Substitutions in a minibinder against a YgiT-type zinc finger protein

The target was the YgiT-type zinc finger protein of an Anaerolineales bacterium, or possibly one domain of it: MKDERDICPTCGSEMTDKIIDYSDWNDGHLLVVRDVPVRECQAGGHRFFSARVARALERLFELDRQRKLEPIETMEVPVVKLELVA

The starting design, and first template, was an 84-residue minibinder: MKKKLVTFYMYKDGFEFDEEELKELSESPDEEYLKVAKILKEGEKNKLTGKEVFSKILDVAEEYDAYVEIEKNGKIDIIFPESN

Structure prediction before any mutation:
Amino acid sequence: MKDERDICPTCGSEMTDKIIDYSDWNDGHLLVVRDVPVRECQAGGHRFFSARVARALERLFELDRQRKLEPIETMEVPVVKLELVA
Amino acid sequence: MKKKLVTFYMYKDGFEFDEEELKELSESPDEEYLKVAKILKEGEKNKLTGKEVFSKILDVAEEYDAYVEIEKNGKIDIIFPESN
């Protein structure tokens, strides 16, 4: 339990293992990757990937840019415009 | 020496790093830092893409069981475990 990897290198709070949905814009659209293991700090929400996970994510984003990625599902995402009234 | 942190910025077809950080990495007694410094220097000299450099750095990160933080502005931090 006192592994150096249990302490966030950024903020010093405790790290825990989490499984998250990782999403980012990729070549003009949103890509969501499910079931991504991360280490997340409790205080700041900083998220760290292992090198293997980081490589896997990069591979998926590259396949998506090449239009070679077969999605397991799609999601409806509302898109709105900011309206400034004042 | 304590945080064993390497930072660089990856862009669509290039990358950037702090020259002072590179100098510090190149003078480090730690093998993982020296390996990353070599990759960055050679990548710049050979005009590798950010993707090519990142892939090579991930090889080092995997070898030394490092963590990776990726930010949306292209900033990439490699955090190597402390040996002591």

Every structure and binding effect here was inferred by computation, and none was measured.

1. With V68Y/I79Y in place, predicted binding was far weaker than for the template. Both positions lay in binder strands. V68 had shared a backbone hydrogen bond with target F49 and touched target A54, while I79 had rested on target P9 and F48. The variant could not be placed reliably, so I can only suggest that one or both tyrosines were too bulky.

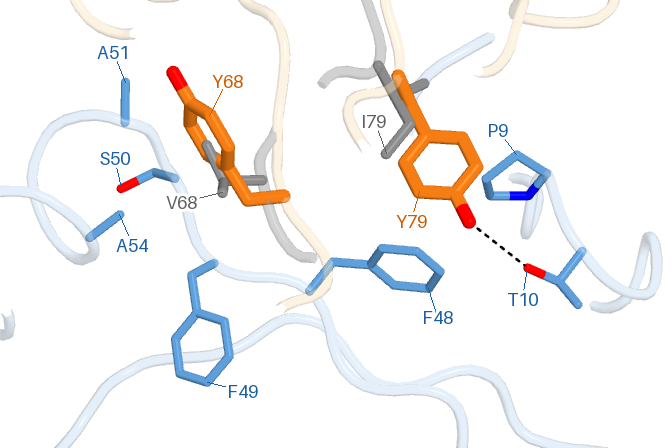
V68Y/I79Y near target P9, F48, F49 and A54, with old side chains gray, new ones orange and target residues blue. Throughout, dashed lines are the polar contacts of just the one model drawn; only those that persist from model to model count as bonds in the text.

2. Variant A61K/E62V/E69A/E82Q behaved in the modelling as a severely compromised binder. In the binder's third helix, A61 had grazed target A51 and E62 had leaned on target R52. Strand residue E69 had met target F48, and loop residue E82 had a backbone hydrogen bond to target E4. No dependable complex emerged to show which loss or addition mattered.

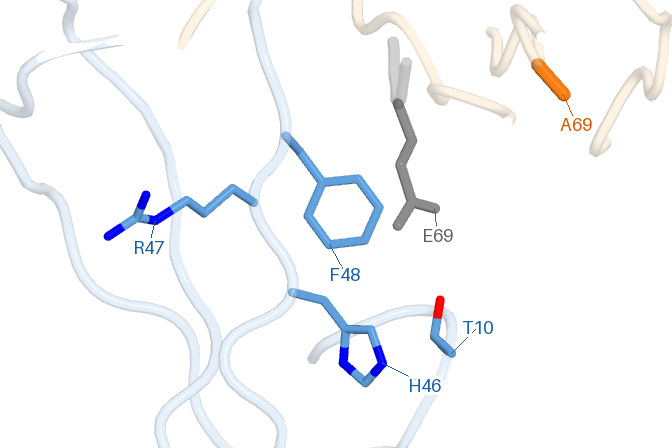
E69A overlaid on the template's pose, near target H46, R47 and F48.

3. Predicted binding after K51Y/E69L deteriorated. K51, in the binder's third helix, had formed a salt bridge with the target's E62, though it also sat near the positive target R65. Tyrosine would remove both the attraction and the repulsion, and leucine took away an acid beside target F48. The variant's position was uncertain, leaving the cause open.

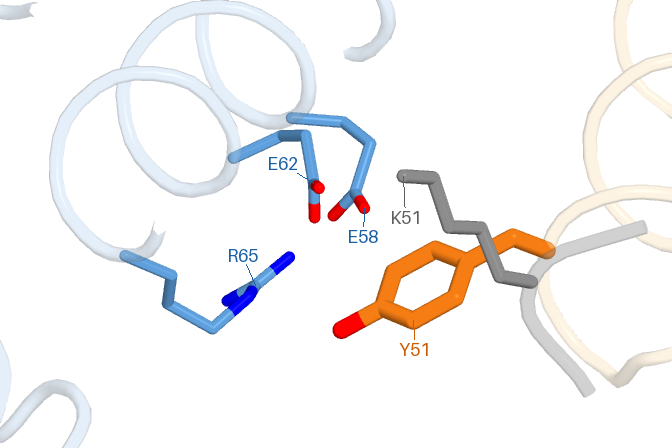
K51Y overlaid on the template's pose, near target E58, E62 and R65.

4. K51I/E62S/D65V/E69A was worth a look, because it greatly impaired predicted binding. Four binder charges went at once, including those of K51 and loop residue D65, which had formed salt bridges with target E62 and R5 respectively. Losing those pairings may have contributed, but there was no trustworthy structure to check.

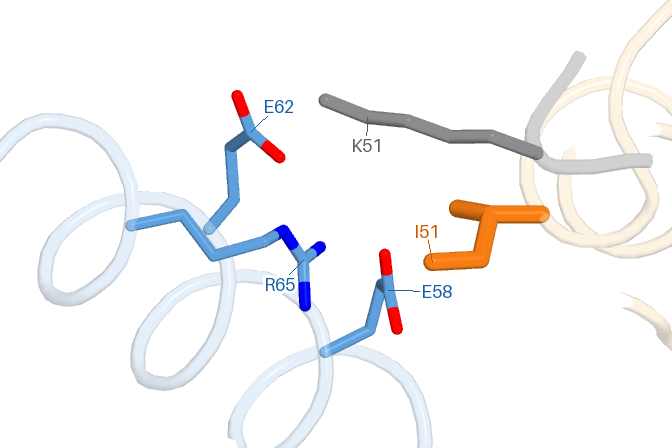
K51I overlaid on the template's pose, near target E58, E62 and R65.

5. If I had to sum up the prediction for E62Y/Y64Q/D65N/E82V in a word, it'd be worse. Binder E62, D65 and E82 had met target R52, R5 and E4 respectively, whereas Y64 had no lasting contact. Asparagine resembles aspartate in shape but cannot form its salt bridge, which was one possible cost. The modelling settled on no clear arrangement.

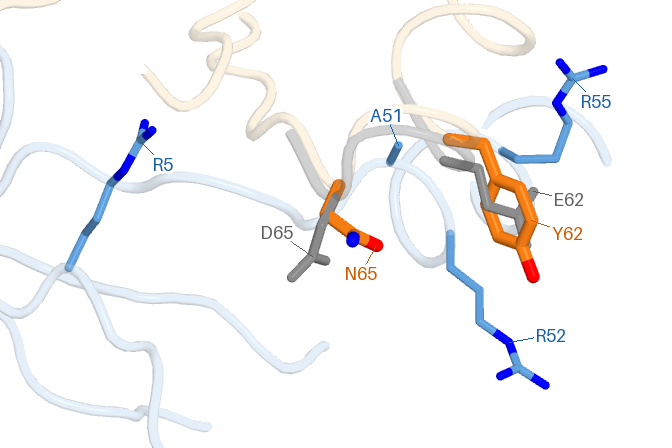
E62Y/D65N with target R5, A51, R52 and R55.

6. With E69V/E82Y in place, computed binding was much weaker than for the template. The binder gave up one acid against target F48 and another in the loop by target E4. Valine generally suits a strand, and the loop's hydrogen bond had involved backbone, so the old contacts did not readily explain the drop. The new ones could not be established.

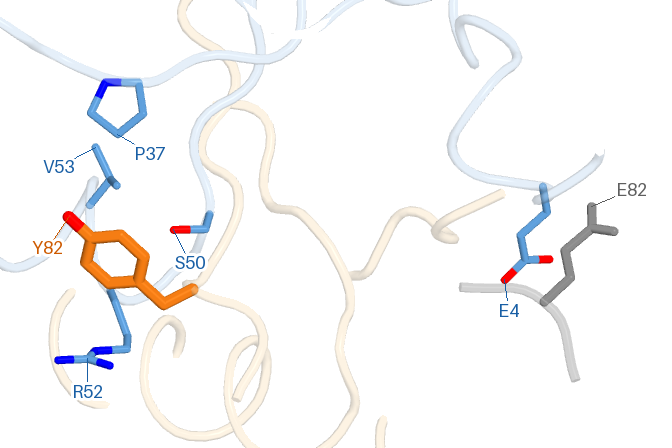
E82Y overlaid on the template's pose, near target E4, P37 and R52.

7. Variant Y67W/V68W was predicted to be a badly compromised binder. Binder Y67 had nestled against target R5, R39 and F48, and its neighbor V68 had paired with the backbone of target F49. No convincing complex was found. Both rounds that put an aromatic ring at position 68 had now gone poorly, hinting at limited room, although each included another substitution.

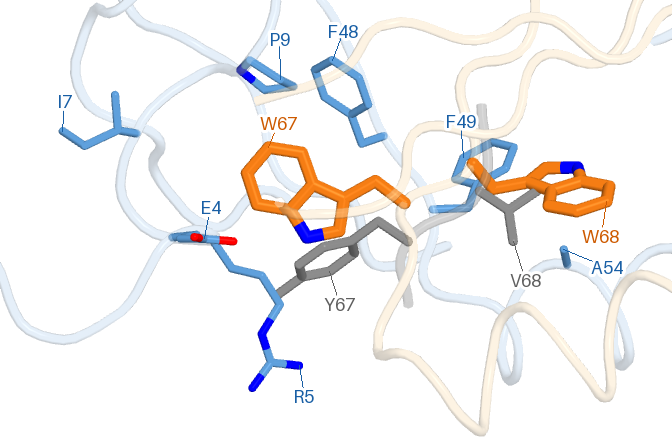
Y67W/V68W with target R5, P9, F48, F49 and A54.

8. Predicted binding after K3Y/P81K improved greatly. In the binder's first strand, K3 had only brushed target P9, but tyrosine lay against target I7 and P9 and hydrogen-bonded to the I7 backbone. Binder P81 had rested on target R5, whereas lysine just reached target D6. Binder D65 lost its backbone hydrogen bond to target R5, and binder Y67 left that arginine, touching target M15 and hydrogen-bonding to target D6. A ring covering nonpolar loop residues seemed the likeliest explanation, though neither substitution was tried alone. This became the template.

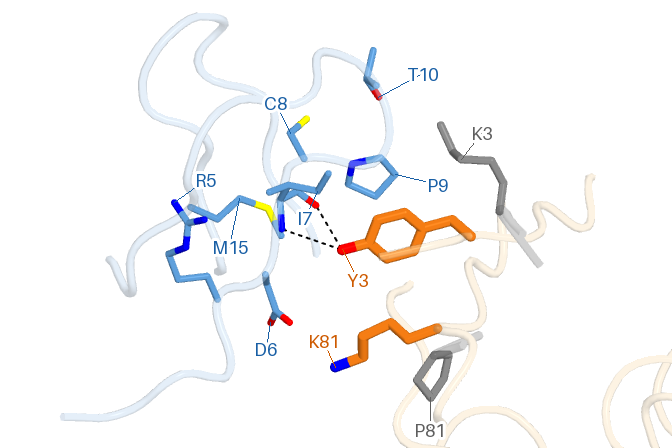
K3Y/P81K with target R5, D6, I7, P9 and M15.

9. L58D/I70L deserved a look, because it sharply impaired modelled binding. Binder L58 had lain against A51, A54 and R55 of the target helix, and binder I70 against target F49. Aspartate would put a charge into a largely nonpolar contact, while leucine would change the branching beside the phenylalanine. Either could have hurt, and the variant had no reliable placement.

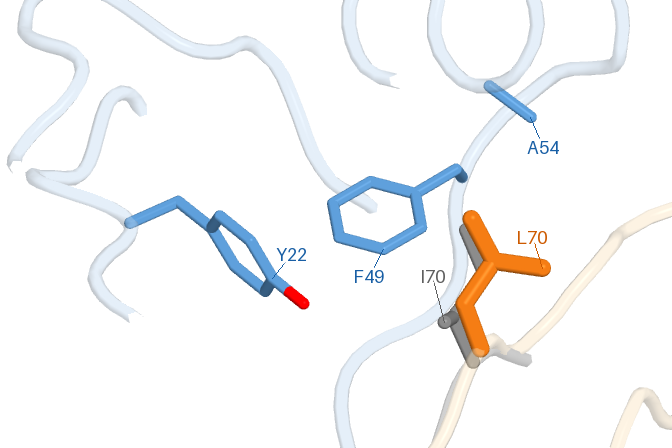
I70L overlaid on the template's pose, near target Y22, F49 and A54.

10. If I had to sum up Y3N/L58Q/E62R/I70N, it'd be far worse, by prediction. Polar amides replaced the binder side chains covering target I7 and P9, the target helix and target F49. Arginine also brought a positive charge to a position facing target R52. Lost nonpolar contact and added repulsion were both plausible, but the complex was too uncertain to inspect.

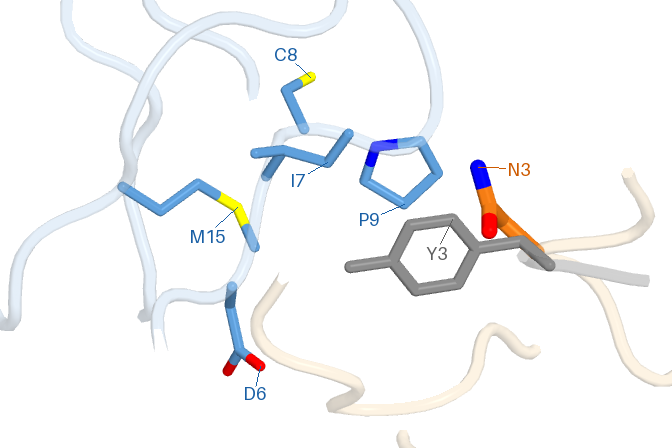
Y3N overlaid on the template's pose, near target I7, P9 and M15.

11. With F54Y/E69S in place, expected binding was about the same as for the template. Tyrosine in the binder's third helix leaned on target E58 just as phenylalanine had, and serine kept the contact with target F48. Binder S55 gained a backbone hydrogen bond to target R55. Glutamate therefore seemed dispensable at position 69, at least in this pairing. The template stayed unchanged.

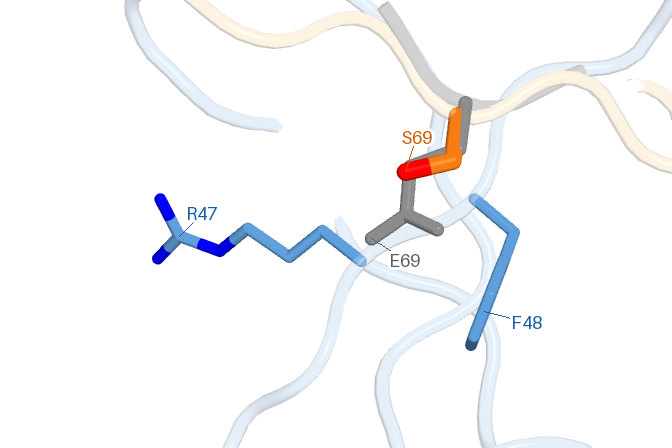
E69S with target R47 and F48.

12. Variant F54Y/Y67M behaved as an improved binder in the prediction. Binder Y54 again met target E58, and the extra bond from binder S55 to target R55 returned. At position 67, methionine gave up tyrosine's hydrogen bond to target D6 and contact with target R39, kept target M15 and F48, and added target P9. A flexible, nonpolar chain may have fitted that patch better. The previous round pointed toward Y67M, although E69S could have masked a benefit from F54Y there. Both substitutions entered the template.

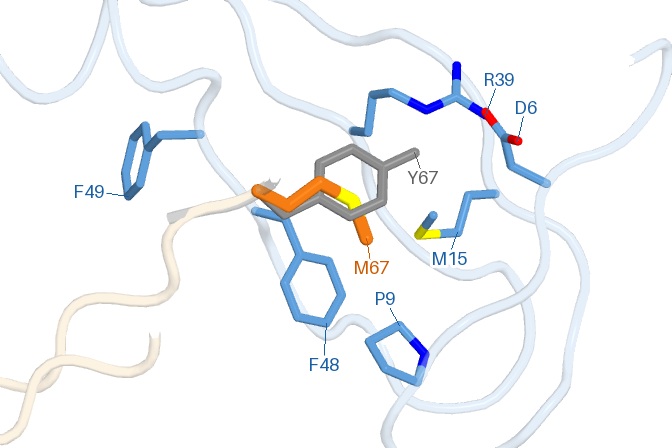
Y67M with target D6, P9, M15, R39 and F48.

13. Computed binding after D65V/K72A deteriorated steeply. Both were binder loop positions. D65 no longer had a consistent partner on the target, but K72 had hydrogen-bonded to the backbone of target S23 and rested against target D24, a reach that alanine lacks. Valine might also have disturbed its own loop. The variant gave no credible complex, and the two effects could not be separated.

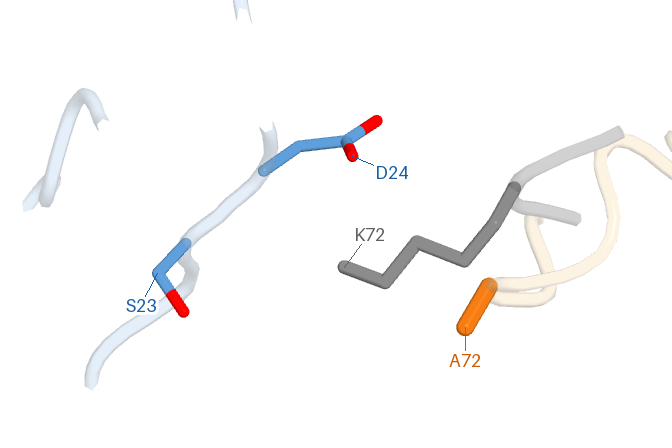
K72A with target S23 and D24.

14. Y3A/Y54E/E69M/I79M merited a look, because it strongly impaired predicted binding. Alanine lost the tyrosine's hold on target I7 and P9, and glutamate at binder position 54 sat near the equally negative target E58. The methionines did make contact, M69 with target H46, R47 and F48, and M79 with target P9 and F48. The binder also shifted: its E62 gained a salt bridge to target R55, but its S55 lost a hydrogen bond there, its L58 left target A54 and its M67 left target P9. I suspected the missing ring and the repulsion, though neither was isolated.

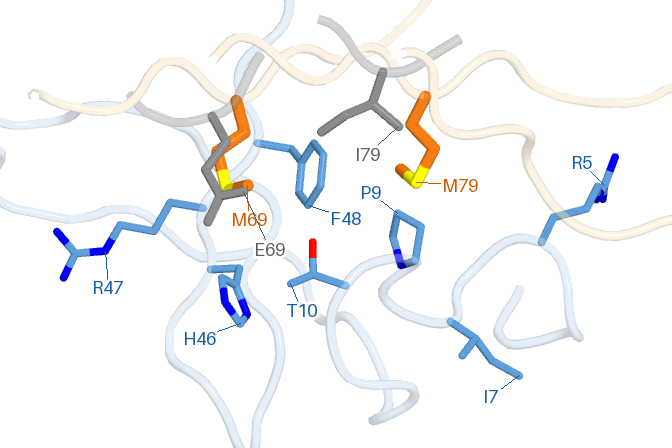
E69M/I79M with target P9, H46, R47 and F48.

15. If I had to sum up the computed effect of K2P/L5V/E62V/E82L in a word, it'd be better. Of these binder positions, only 62 touched the target consistently, trading a salt bridge with target R52 for packing against target A51 and R52. Binder L58 exchanged target A51 for target E58, binder V68 lost its packing on target F49, and binder K51 settled against target R65 despite their like charges. Valine may have suited the alanine and the arginine's nonpolar stem. However, E62V had also appeared in round 2, so its companions or the template probably mattered. All four substitutions were carried forward.

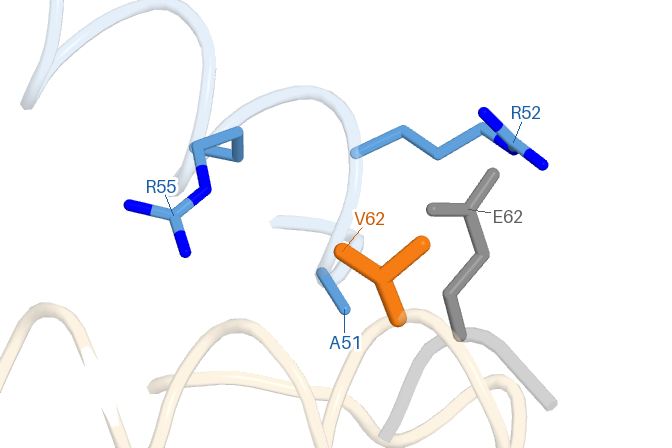
E62V with target A51, R52 and R55.

16. With V62W/A66L in place, predicted binding was far weaker than for the template. Tryptophan kept target R52 but exchanged target A51 for R55. Binder loop residue A66 had shared a backbone hydrogen bond with target A51, whereas leucine merely skimmed target S50 and A51. Contacts rearranged elsewhere too: binder K51 regained its salt bridge with target E62, while binder L58 and V68 left target E58 and A54 respectively. The added bulk may have pushed the backbones apart near target A51.

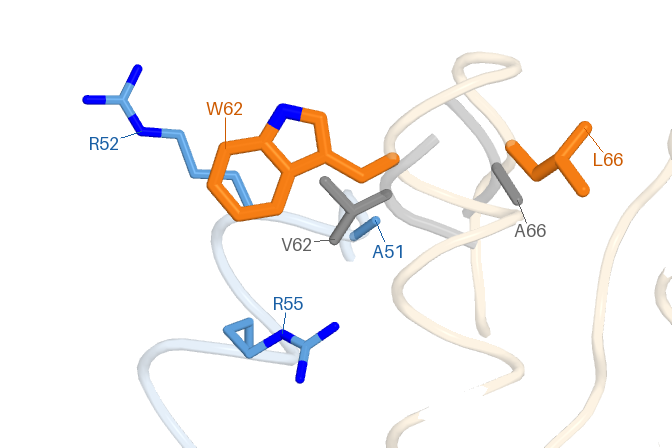
V62W/A66L with target A51, R52 and R55.

The best design came from round 15 and carried K2P/K3Y/L5V/F54Y/E62V/Y67M/P81K/E82L. Its interface was modelled with confidence, and it was predicted to bind far better than the start: MPYKVVTFYMYKDGFEFDEEELKELSESPDEEYLKVAKILKEGEKNKLTGKEVYSKILDVAVEYDAMVEIEKNGKIDIIFKLSN

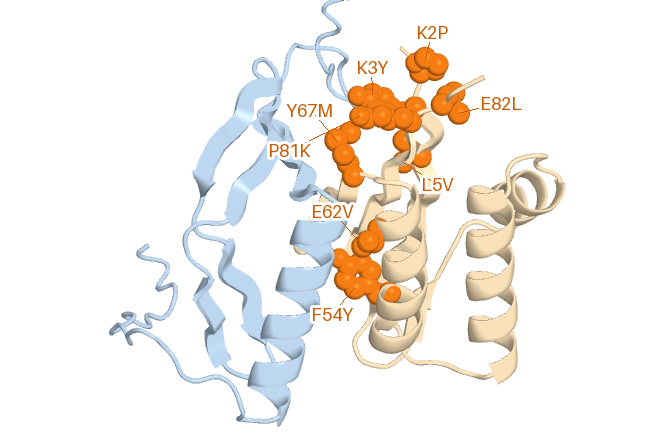
The final complex, with the target pale blue, the binder pale orange and side chains that differ from the start as orange spheres.

So what did this target want? The predictions favored close backbone pairing, from binder A66 to target A51 and from binder V68 to target F49. Around it, they favored nonpolar binder side chains: M67 against target P9, M15 and F48, I79 against target P9 and F48, and I70 against target F49. Binder Y3 supplied both a ring and a hydrogen bond at the target's I7 and P9 loop, while binder K72 reached the backbone of target S23. Position 69 appeared to accept serine as well as glutamate.

Along the binder's third helix, the favored design had an aromatic ring at 54 against target E58, leucine at 58 and a compact valine at 62 against the target helix, and polar S55 and acidic D59 engaging target R55. The predictions disfavored variants with extra bulk at binder positions 62, 66 or 68, acids at 54 or 58, small side chains at 3, or loss of the lysines at 51 or 72. Since every round combined substitutions, each of these preferences remained an inference.